The target is the molybdopterin synthase sulfur carrier subunit from an unclassified Candidatus Bathyarchaeota archaeon, or possibly one domain of it: MKVEVRVYAGLRRVLGGKNLIVKMEEGARVKDLVLKLGGKVEASGNLLLGGLRLAEASLIVLVNGRNINSLNGPDTVLREGDLVAFMPVTEGG

The starting design was an 80-residue minibinder: GISDEELRDFLRRVREKGSPELAARVRELEKRVEARAEDKALAKRYVRMYERNKPMYDGPEDQVYLMKGIAIQLLDEMEQ

Modelled complex:
Amino acid sequence: MKVEVRVYAGLRRVLGGKNLIVKMEEGARVKDLVLKLGGKVEASGNLLLGGLRLAEASLIVLVNGRNINSLNGPDTVLREGDLVAFMPVTEGG
Amino acid sequence: GISDEELRDFLRRVREKGSPELAARVRELEKRVEARAEDKALAKRYVRMYERNKPMYDGPEDQVYLMKGIAIQLLDEMEQ
Repeated sequence: MKVEVRVYAGLRRVLGGKNLIVKMEEGARVKDLVLKLGGKVEASGNLLLGGLRLAEASLIVLVNGRNINSLNGPDTVLREGDLVAFMPVTEGG
Repeated sequence: GISDEELRDFLRRVREKGSPELAARVRELEKRVEARAEDKALAKRYVRMYERNKPMYDGPEDQVYLMKGIAIQLLDEMEQ
């Protein structure tokens, strides 16, 4: 299956583009996508991508406009044609 | 700080630029922030986060997507 990945701000440098099409195995999850993009999954289940952490609100991850925190988090299952957005935010306030 | 007008404008823009589902969630949020000072203060904190991050995003389209992403995070926190 294929998913569309959008990256924003400084992640564009890390991933080498604004929009990517990523081929995934059927049943792949958000954490599998993060690993394929060169990120990490911590023992806690937290996701790291480009030095940004999901749990510390420095990285917003949306699947089809829905925050994965209100889905299954890193275990959210991806489907053909899903749009996954990785949005860095600084905690400046 | 973030004024009441700035908060209302942020939420209006999310309704206008969002899906019907997102717009409906925002309408409920608007009622809550008018009724509860604590919810209003929380919402203003998220608007401040948007304003601080907006310059890091390339142009209006990306900034609208940031705005929607931050609004969704606020809604998730308030809706439990």

The site on the target ran across strand residues Tyr8, Ile60, Leu62, Met87 and Pro88 and continued along the C-terminal tail, from Val89 through Thr90 and Glu91 to Gly92 and Gly93. Around it lay Ala9, Gly65 and Asn67 in loops, and Arg12 and Ser70 in helices. The binder faced this surface with helix 3, helix 4 and the loop between them.

At the start, Arg52 and Asn53 of binder helix 3 hydrogen bonded to the target's tail, while Tyr57 in the loop lay against target Tyr8 and Ala9. From helix 4, Asp62 formed a salt bridge with target Arg12, Tyr65 rested on the strands, and Gln73 met target Ile60. Each round mutated the working design, meaning the best one so far, and was compared with it. All structures and binding effects here are computed, and only experiments could confirm them.

Round 1 made the mutation Arg52→Lys, and predicted binding was essentially unchanged. In helix 3, the arginine had hydrogen bonded to the backbone of target Gly92, whereas the lysine simply lay against that residue. Both side chains are long, flexible and positive, and a hydrogen bond to an exposed tail may be worth little when water can take its place. The starting design remained the working design.

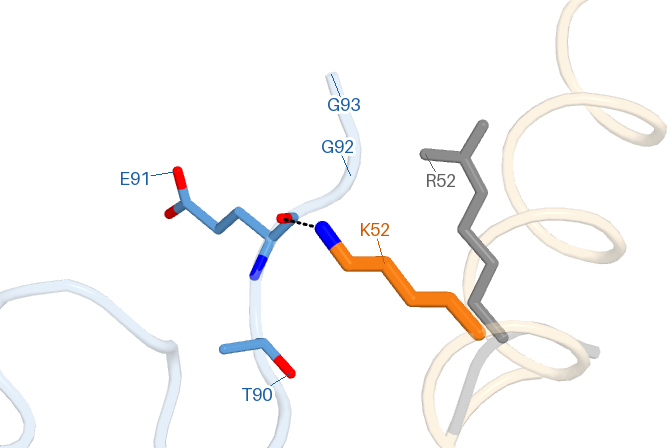
Arg52→Lys beside target Thr90 to Gly93, with the old side chain in gray, the new one in orange and the target's residues in blue. In every panel, a dashed line is a polar contact in that particular model; the discussion ignores those that don't recur across predictions.

Round 2 combined Met49→Phe, Asn53→Glu and Asp62→Glu, for a large predicted loss. Met49 had only grazed target Val89 and Thr90. Asn53 had rested on Val89 and hydrogen bonded to Thr90, and Asp62 had touched Tyr8 while pairing with Arg12. The variant could not be placed reliably on the target, so its new contacts were unknown. A rigid ring and a new charge beside the tail could each have interfered, as could the longer acid at 62, but their effects could not be separated. All were discarded.

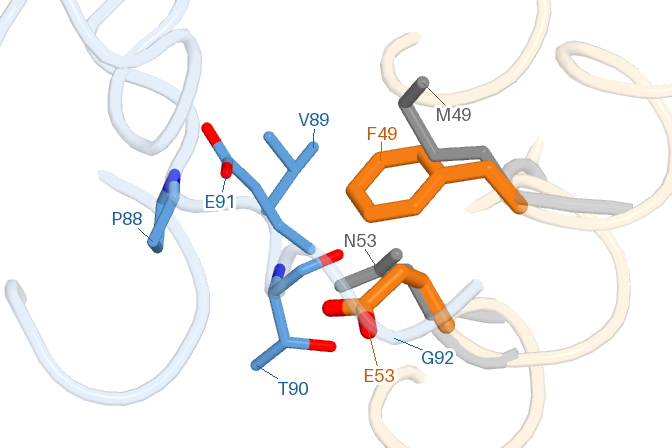
Asn53→Glu and Met49→Phe near target Pro88 to Gly92, with the variant laid onto the earlier design's pose.

In round 3, Met56→Arg, Asp62→Gly and Gln73→Gly together made predicted binding much weaker. Met56, in helix 3, had been at the fringe of target Ala9. The glycines removed the side chains that had met target Arg12, Tyr8 and Ile60, and put flexible residues into helix 4, where they would tend to loosen the fold. With no dependable model of the complex, no single mutation could be blamed, and the working design stayed as it was.

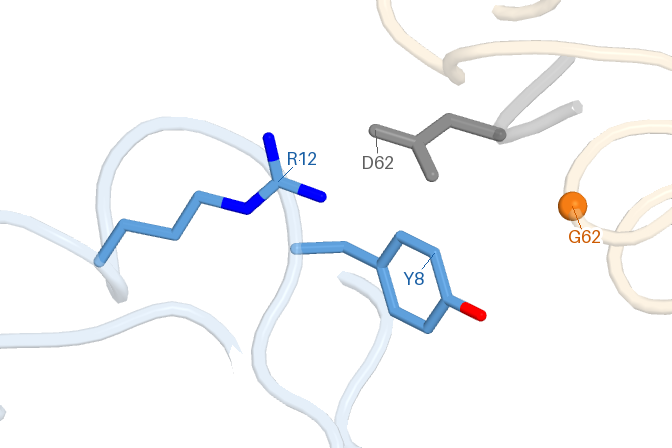
Asp62→Gly with target Tyr8 and Arg12.

Round 4 tested Asn53→Ser, and the variant was predicted to bind more tightly. Serine kept the contact with target Val89 and the hydrogen bond to the Thr90 backbone, although it gave up asparagine's additional bond to Thr90. Nearby, binder Met56 now lay against target Pro88 and Val89, and binder Arg48 reached Gly92, while Arg52 lost its bond to the Gly92 backbone. The smaller side chain probably let helix 3 settle more snugly along the tail, with better packing making up for the lost hydrogen bonds. Ser53 entered the working design.

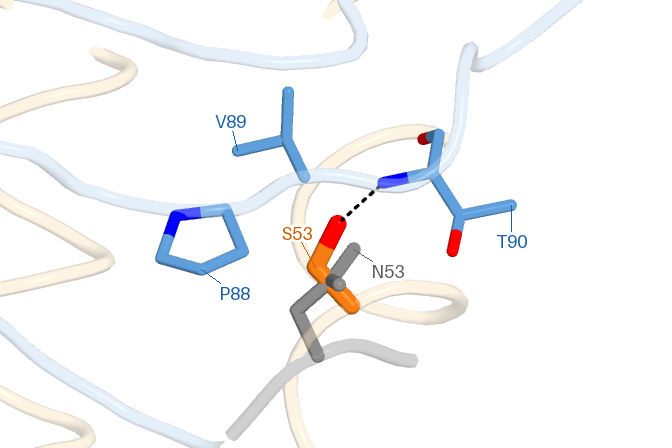
Asn53→Ser with target Pro88, Val89 and Thr90.

With Ile70→Arg in round 5, predicted binding was weaker. This helix 4 position touched target Val89 both before and after, but a branched hydrocarbon suits a valine better than a side chain ending in a charge. Contacts along the tail also shifted. Binder Met49 left Val89 for Gly93, Arg48 and Arg52 lost packing against Gly92 and Thr90, and Ser53 gained a hydrogen bond to Thr90. In addition, binder Arg25 came close to target Arg66, a like charge. Poorer nonpolar packing and repulsion may both have contributed, and Ile70 was kept.

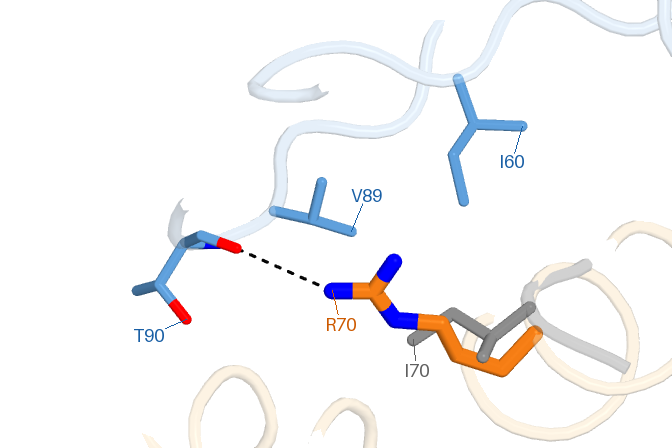
Ile70→Arg with target Ile60, Val89 and Thr90.

Round 6 introduced Met49→Leu, which brought neither a predicted gain nor a loss. Methionine had rested on target Val89, and leucine extended that contact to Thr90 and Glu91. Binder Met56 also reached Thr90, while Arg48 left Gly92. This part of helix 3 appeared to accept either nonpolar side chain, and touching more of the tail was not in itself an advantage. The working design retained methionine.

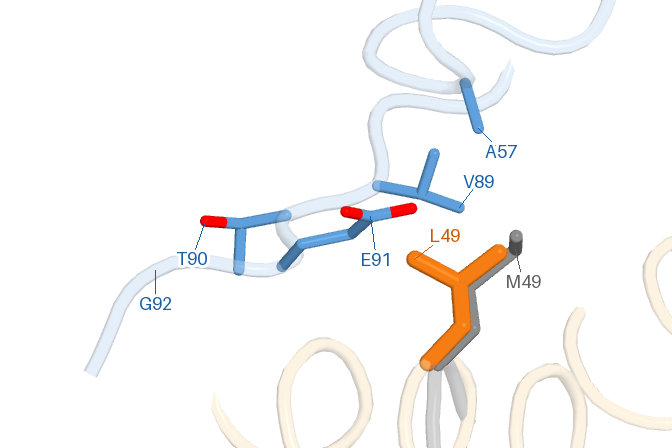
Met49→Leu with target Ala57 and Val89 to Gly92.

Arg45→Lys, in round 7, left predicted binding about where it was. The arginine in helix 3 had only brushed target Gly92 and Gly93, and the lysine brushed Gly92. An exchange that preserves charge at the very edge of an interface has little to disturb. It was not carried forward.

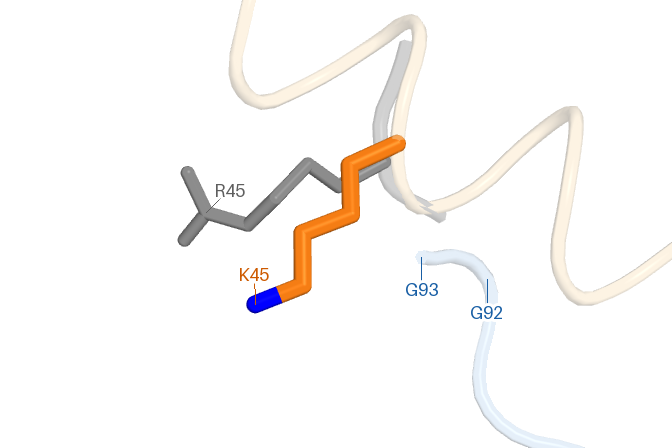
Arg45→Lys with target Gly92 and Gly93.

Round 8 tried Asp62→Glu alone and produced a predicted loss. Like aspartate, glutamate lay against target Tyr8 and formed a salt bridge with Arg12, so the contacts did not explain the difference. One possibility is that the extra methylene group made the same pairing more strained or more costly to hold still. Keeping the charge was not enough, and Asp62 stayed.

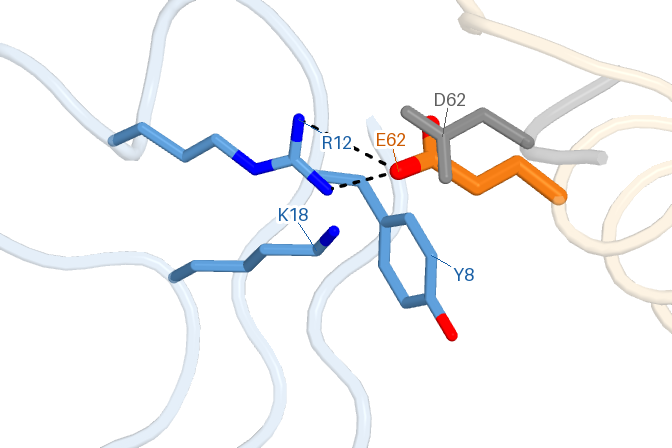
Asp62→Glu with target Tyr8, Arg12 and Lys18.

Round 9 brought together Asp62→Tyr, Asp76→His and Gln80→Asp, and the variant was predicted to bind far more weakly. Tyrosine could not supply the negative charge that had paired with target Arg12. Further along helix 4, Asp76 had hydrogen bonded to target Ser70, and the terminal Gln80 had been only marginally in touch with Asn69 and Ser70. No convincing bound arrangement emerged. Loss of the salt bridge was a plausible cause, though the other mutations may have shared in it, and none was kept.

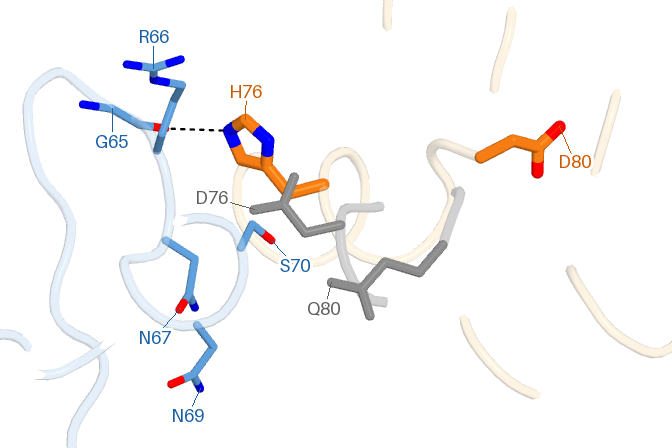
Asp76→His and Gln80→Asp near target Gly65, Arg66, Asn67, Asn69 and Ser70.

Round 10 changed Tyr65→Asp, and predicted binding was stronger. The tyrosine in helix 4 had spread over target Tyr8, Ala85 and Met87. Aspartate gave up the contacts with Ala85 and Met87, but still touched Tyr8 and now hydrogen bonded to it. A carboxylate is a good acceptor for a tyrosine hydroxyl, and this directed interaction may have been worth more than the ring's broad contact. Removing bulk may also have eased the fit against the strands. Asp65 joined Ser53 in the working design.

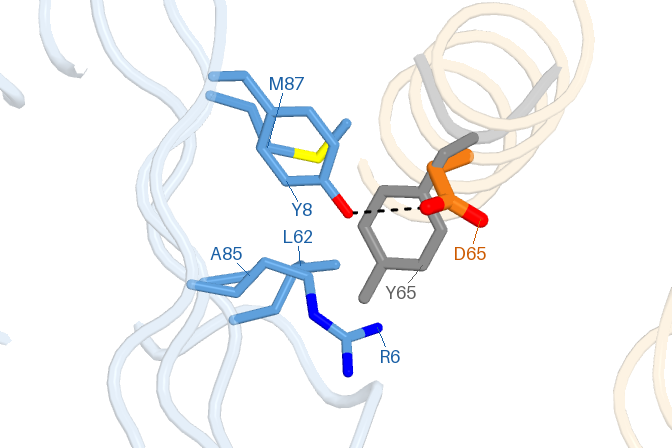
Tyr65→Asp with target Arg6, Tyr8, Leu62, Ala85 and Met87.

Round 11 applied Arg52→Lys to this new background, with no appreciable change in predicted binding. By now the arginine lay against target Thr90 and hydrogen bonded to the Glu91 backbone. Lysine touched Thr90 and Gly92 without that bond. As in round 1, a hydrogen bond from this position to the tail seemed dispensable. The working design kept arginine.

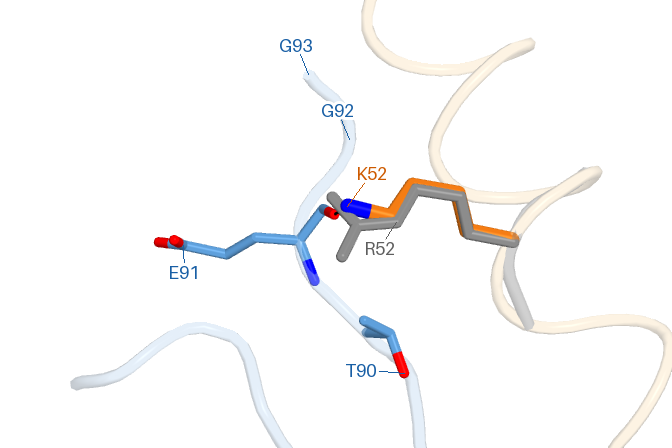
Arg52→Lys with target Thr90, Glu91, Gly92 and Gly93.

The mutation in round 12 was Leu66→Pro, and the predicted loss was large. Leucine had made a nonpolar contact with target Met87, and the proline variant gave no trustworthy complex. Proline lacks the backbone NH needed for helical hydrogen bonding. It probably distorted helix 4 just beside Asp62 and Asp65, as well as removing the leucine's packing. Leu66 was retained.

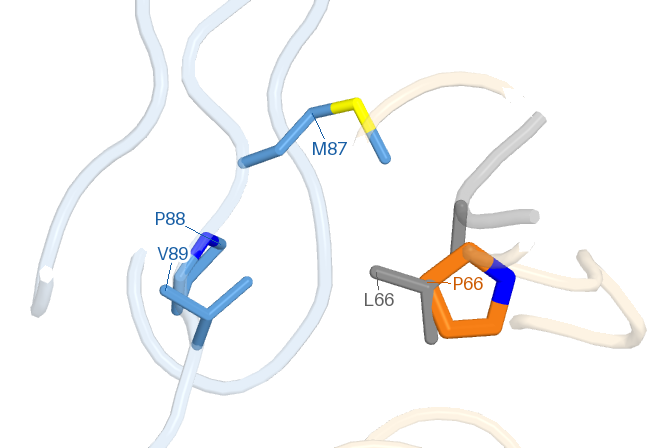
Leu66→Pro with target Met87, Pro88 and Val89.

After Tyr57→Glu in round 13, the binder was predicted to bind much more weakly. From the loop, tyrosine had nestled against target Tyr8, Ala9 and Pro88 and hydrogen bonded to the Pro88 backbone. Glutamate did none of this and only skimmed target Arg13. The binder shifted, so that its Met56 lost Pro88 and Val89 while its Pro55 met Ala9. The tyrosine therefore looked like an anchor, filling a largely nonpolar niche that a flexible acid could not. The mutation was dropped.

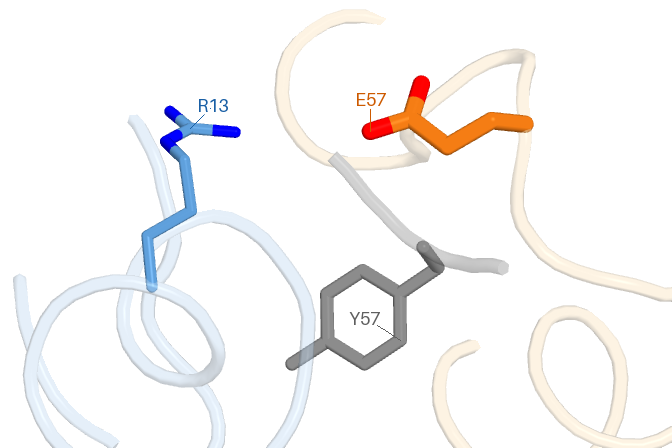
Tyr57→Glu with target Arg13, showing the old binder laid onto the new pose.

Round 14 joined Arg48→Gln, Ser53→Phe and Asp62→Tyr, and predicted binding fell sharply. The original residues had contacted target Gly92, the Val89 and Thr90 segment, and Tyr8 and Arg12, respectively. The variant had no well-defined position on the target. Phenylalanine may have crowded the tail, and tyrosine again removed the partner for Arg12, but the combination could not show which mattered more. The working design was unchanged.

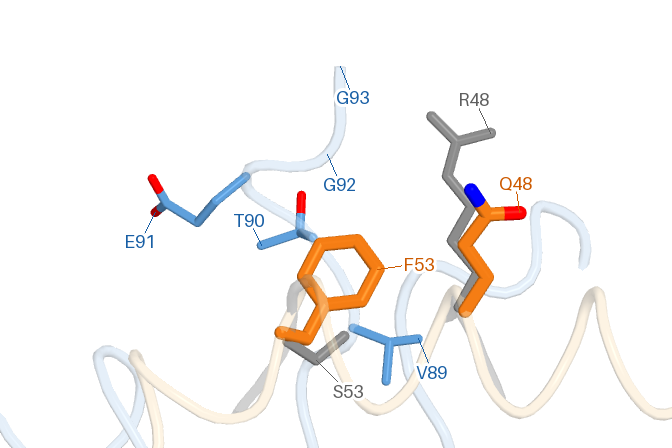
Ser53→Phe and Arg48→Gln along target Val89 to Gly93.

Round 15 made Ser53→Trp on its own, for a large predicted loss. Tryptophan touched target Pro88, Val89 and Thr90 but lacked serine's hydrogen bond to the Thr90 backbone. Binder Arg48 also lost Gly92, and Arg52 lost both Thr90 and its bond to Glu91. The bulky ring seemed to wedge the tail away from helix 3. This fitted the order seen among single mutations here, with serine ahead of asparagine and tryptophan far behind serine. Ser53 remained.

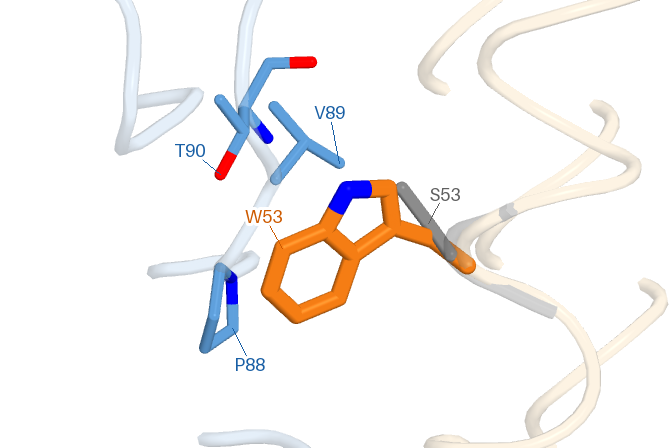
Ser53→Trp with target Pro88, Val89 and Thr90.

In round 16, Tyr57→His was predicted to weaken binding. Histidine preserved the contacts with target Tyr8 and Ala9 and the hydrogen bond to the Pro88 backbone, but no longer packed against Pro88. The neighboring binder Asp58 also lost its salt bridge with target Arg12. A smaller, more polar ring apparently did part of tyrosine's job, which would explain why it cost less than glutamate had. Tyr57 was kept.

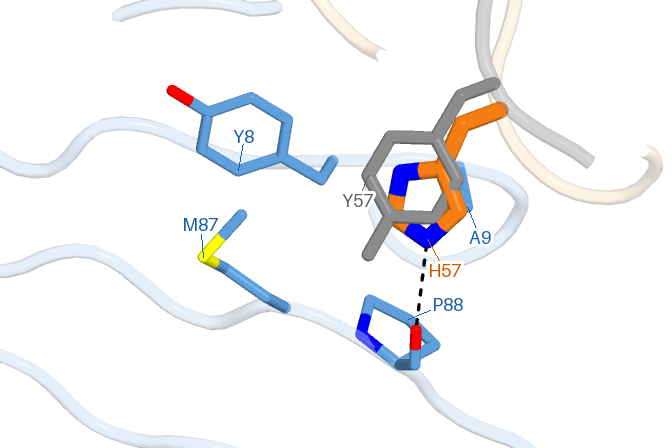
Tyr57→His with target Tyr8, Ala9, Met87 and Pro88.

Round 17 combined Arg52→Lys, Gly69→Ala and Gln73→Leu, and gave a predicted gain. Lys52 kept the contact with target Thr90 and the bond to the Glu91 backbone, although binder Arg48 left Gly92. In helix 4, Gly69 had scarcely reached target Ile60, Leu62 and Met87, whereas alanine's methyl group packed against Ile60 and Met87. Leu73 stayed on Ile60 and replaced glutamine's hydrogen bond to Asn67 with packing.

Both helix 4 mutations offered nonpolar surface to a nonpolar patch, and alanine also favors a helix more than glycine does. Since Arg52→Lys had been neutral alone, that pair was the likelier source of the gain, though neither was tested separately. All three mutations were carried forward.

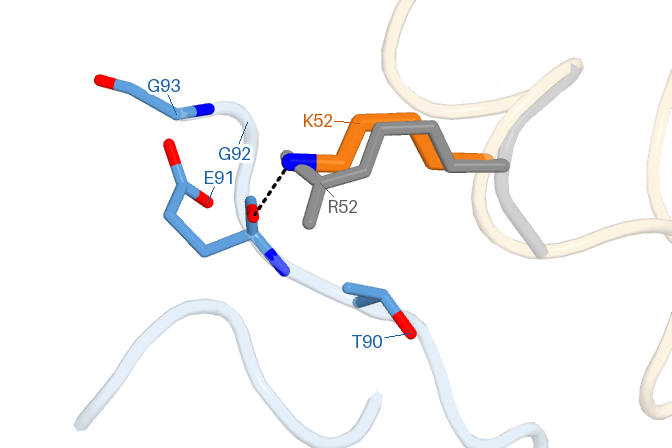
Arg52→Lys next to target Thr90 to Gly93.

The best design overall was the one from round 17, carrying Arg52→Lys, Asn53→Ser, Tyr65→Asp, Gly69→Ala and Gln73→Leu. It was predicted to bind far more tightly than the starting design, and its interface was modelled with confidence.

Its sequence was: GISDEELRDFLRRVREKGSPELAARVRELEKRVEARAEDKALAKRYVRMYEKSKPMYDGPEDQVDLMKAIAILLLDEMEQ

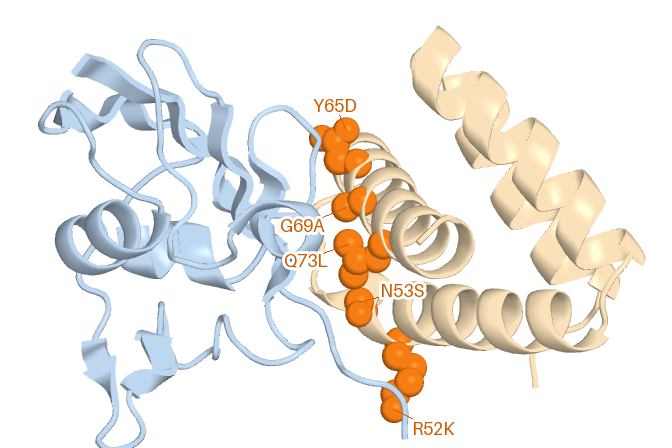
The whole final complex, with the target in pale blue, the binder in pale orange and the side chains that differ from the start as orange spheres.

For this target, the predictions favored a tyrosine at binder position 57, seated among target Tyr8, Ala9, Met87 and Pro88 and bonded to the Pro88 backbone. Beside it they favored short acids, with Asp62 joining Asp58 at target Arg12 and Asp65 hydrogen bonding to target Tyr8. Position 53 did best with a small polar side chain that could bond to the target's Thr90 backbone and leave room for binder Met56 against Pro88 and Val89.

Along helix 4, the favored design set nonpolar Leu66, Ala69, Ile70 and Leu73 against target Ile60, Met87 and Val89, with Asp76 bonded to target Ser70 at the rim. Binder positions 45, 49 and 52 tolerated conservative exchanges. The predictions argued against bulk at 53, histidine or especially glutamate at 57, a longer acid at 62, proline at 66 and arginine at 70. Every combination that removed the acid at 62 also fared poorly, although that removal was never tested alone.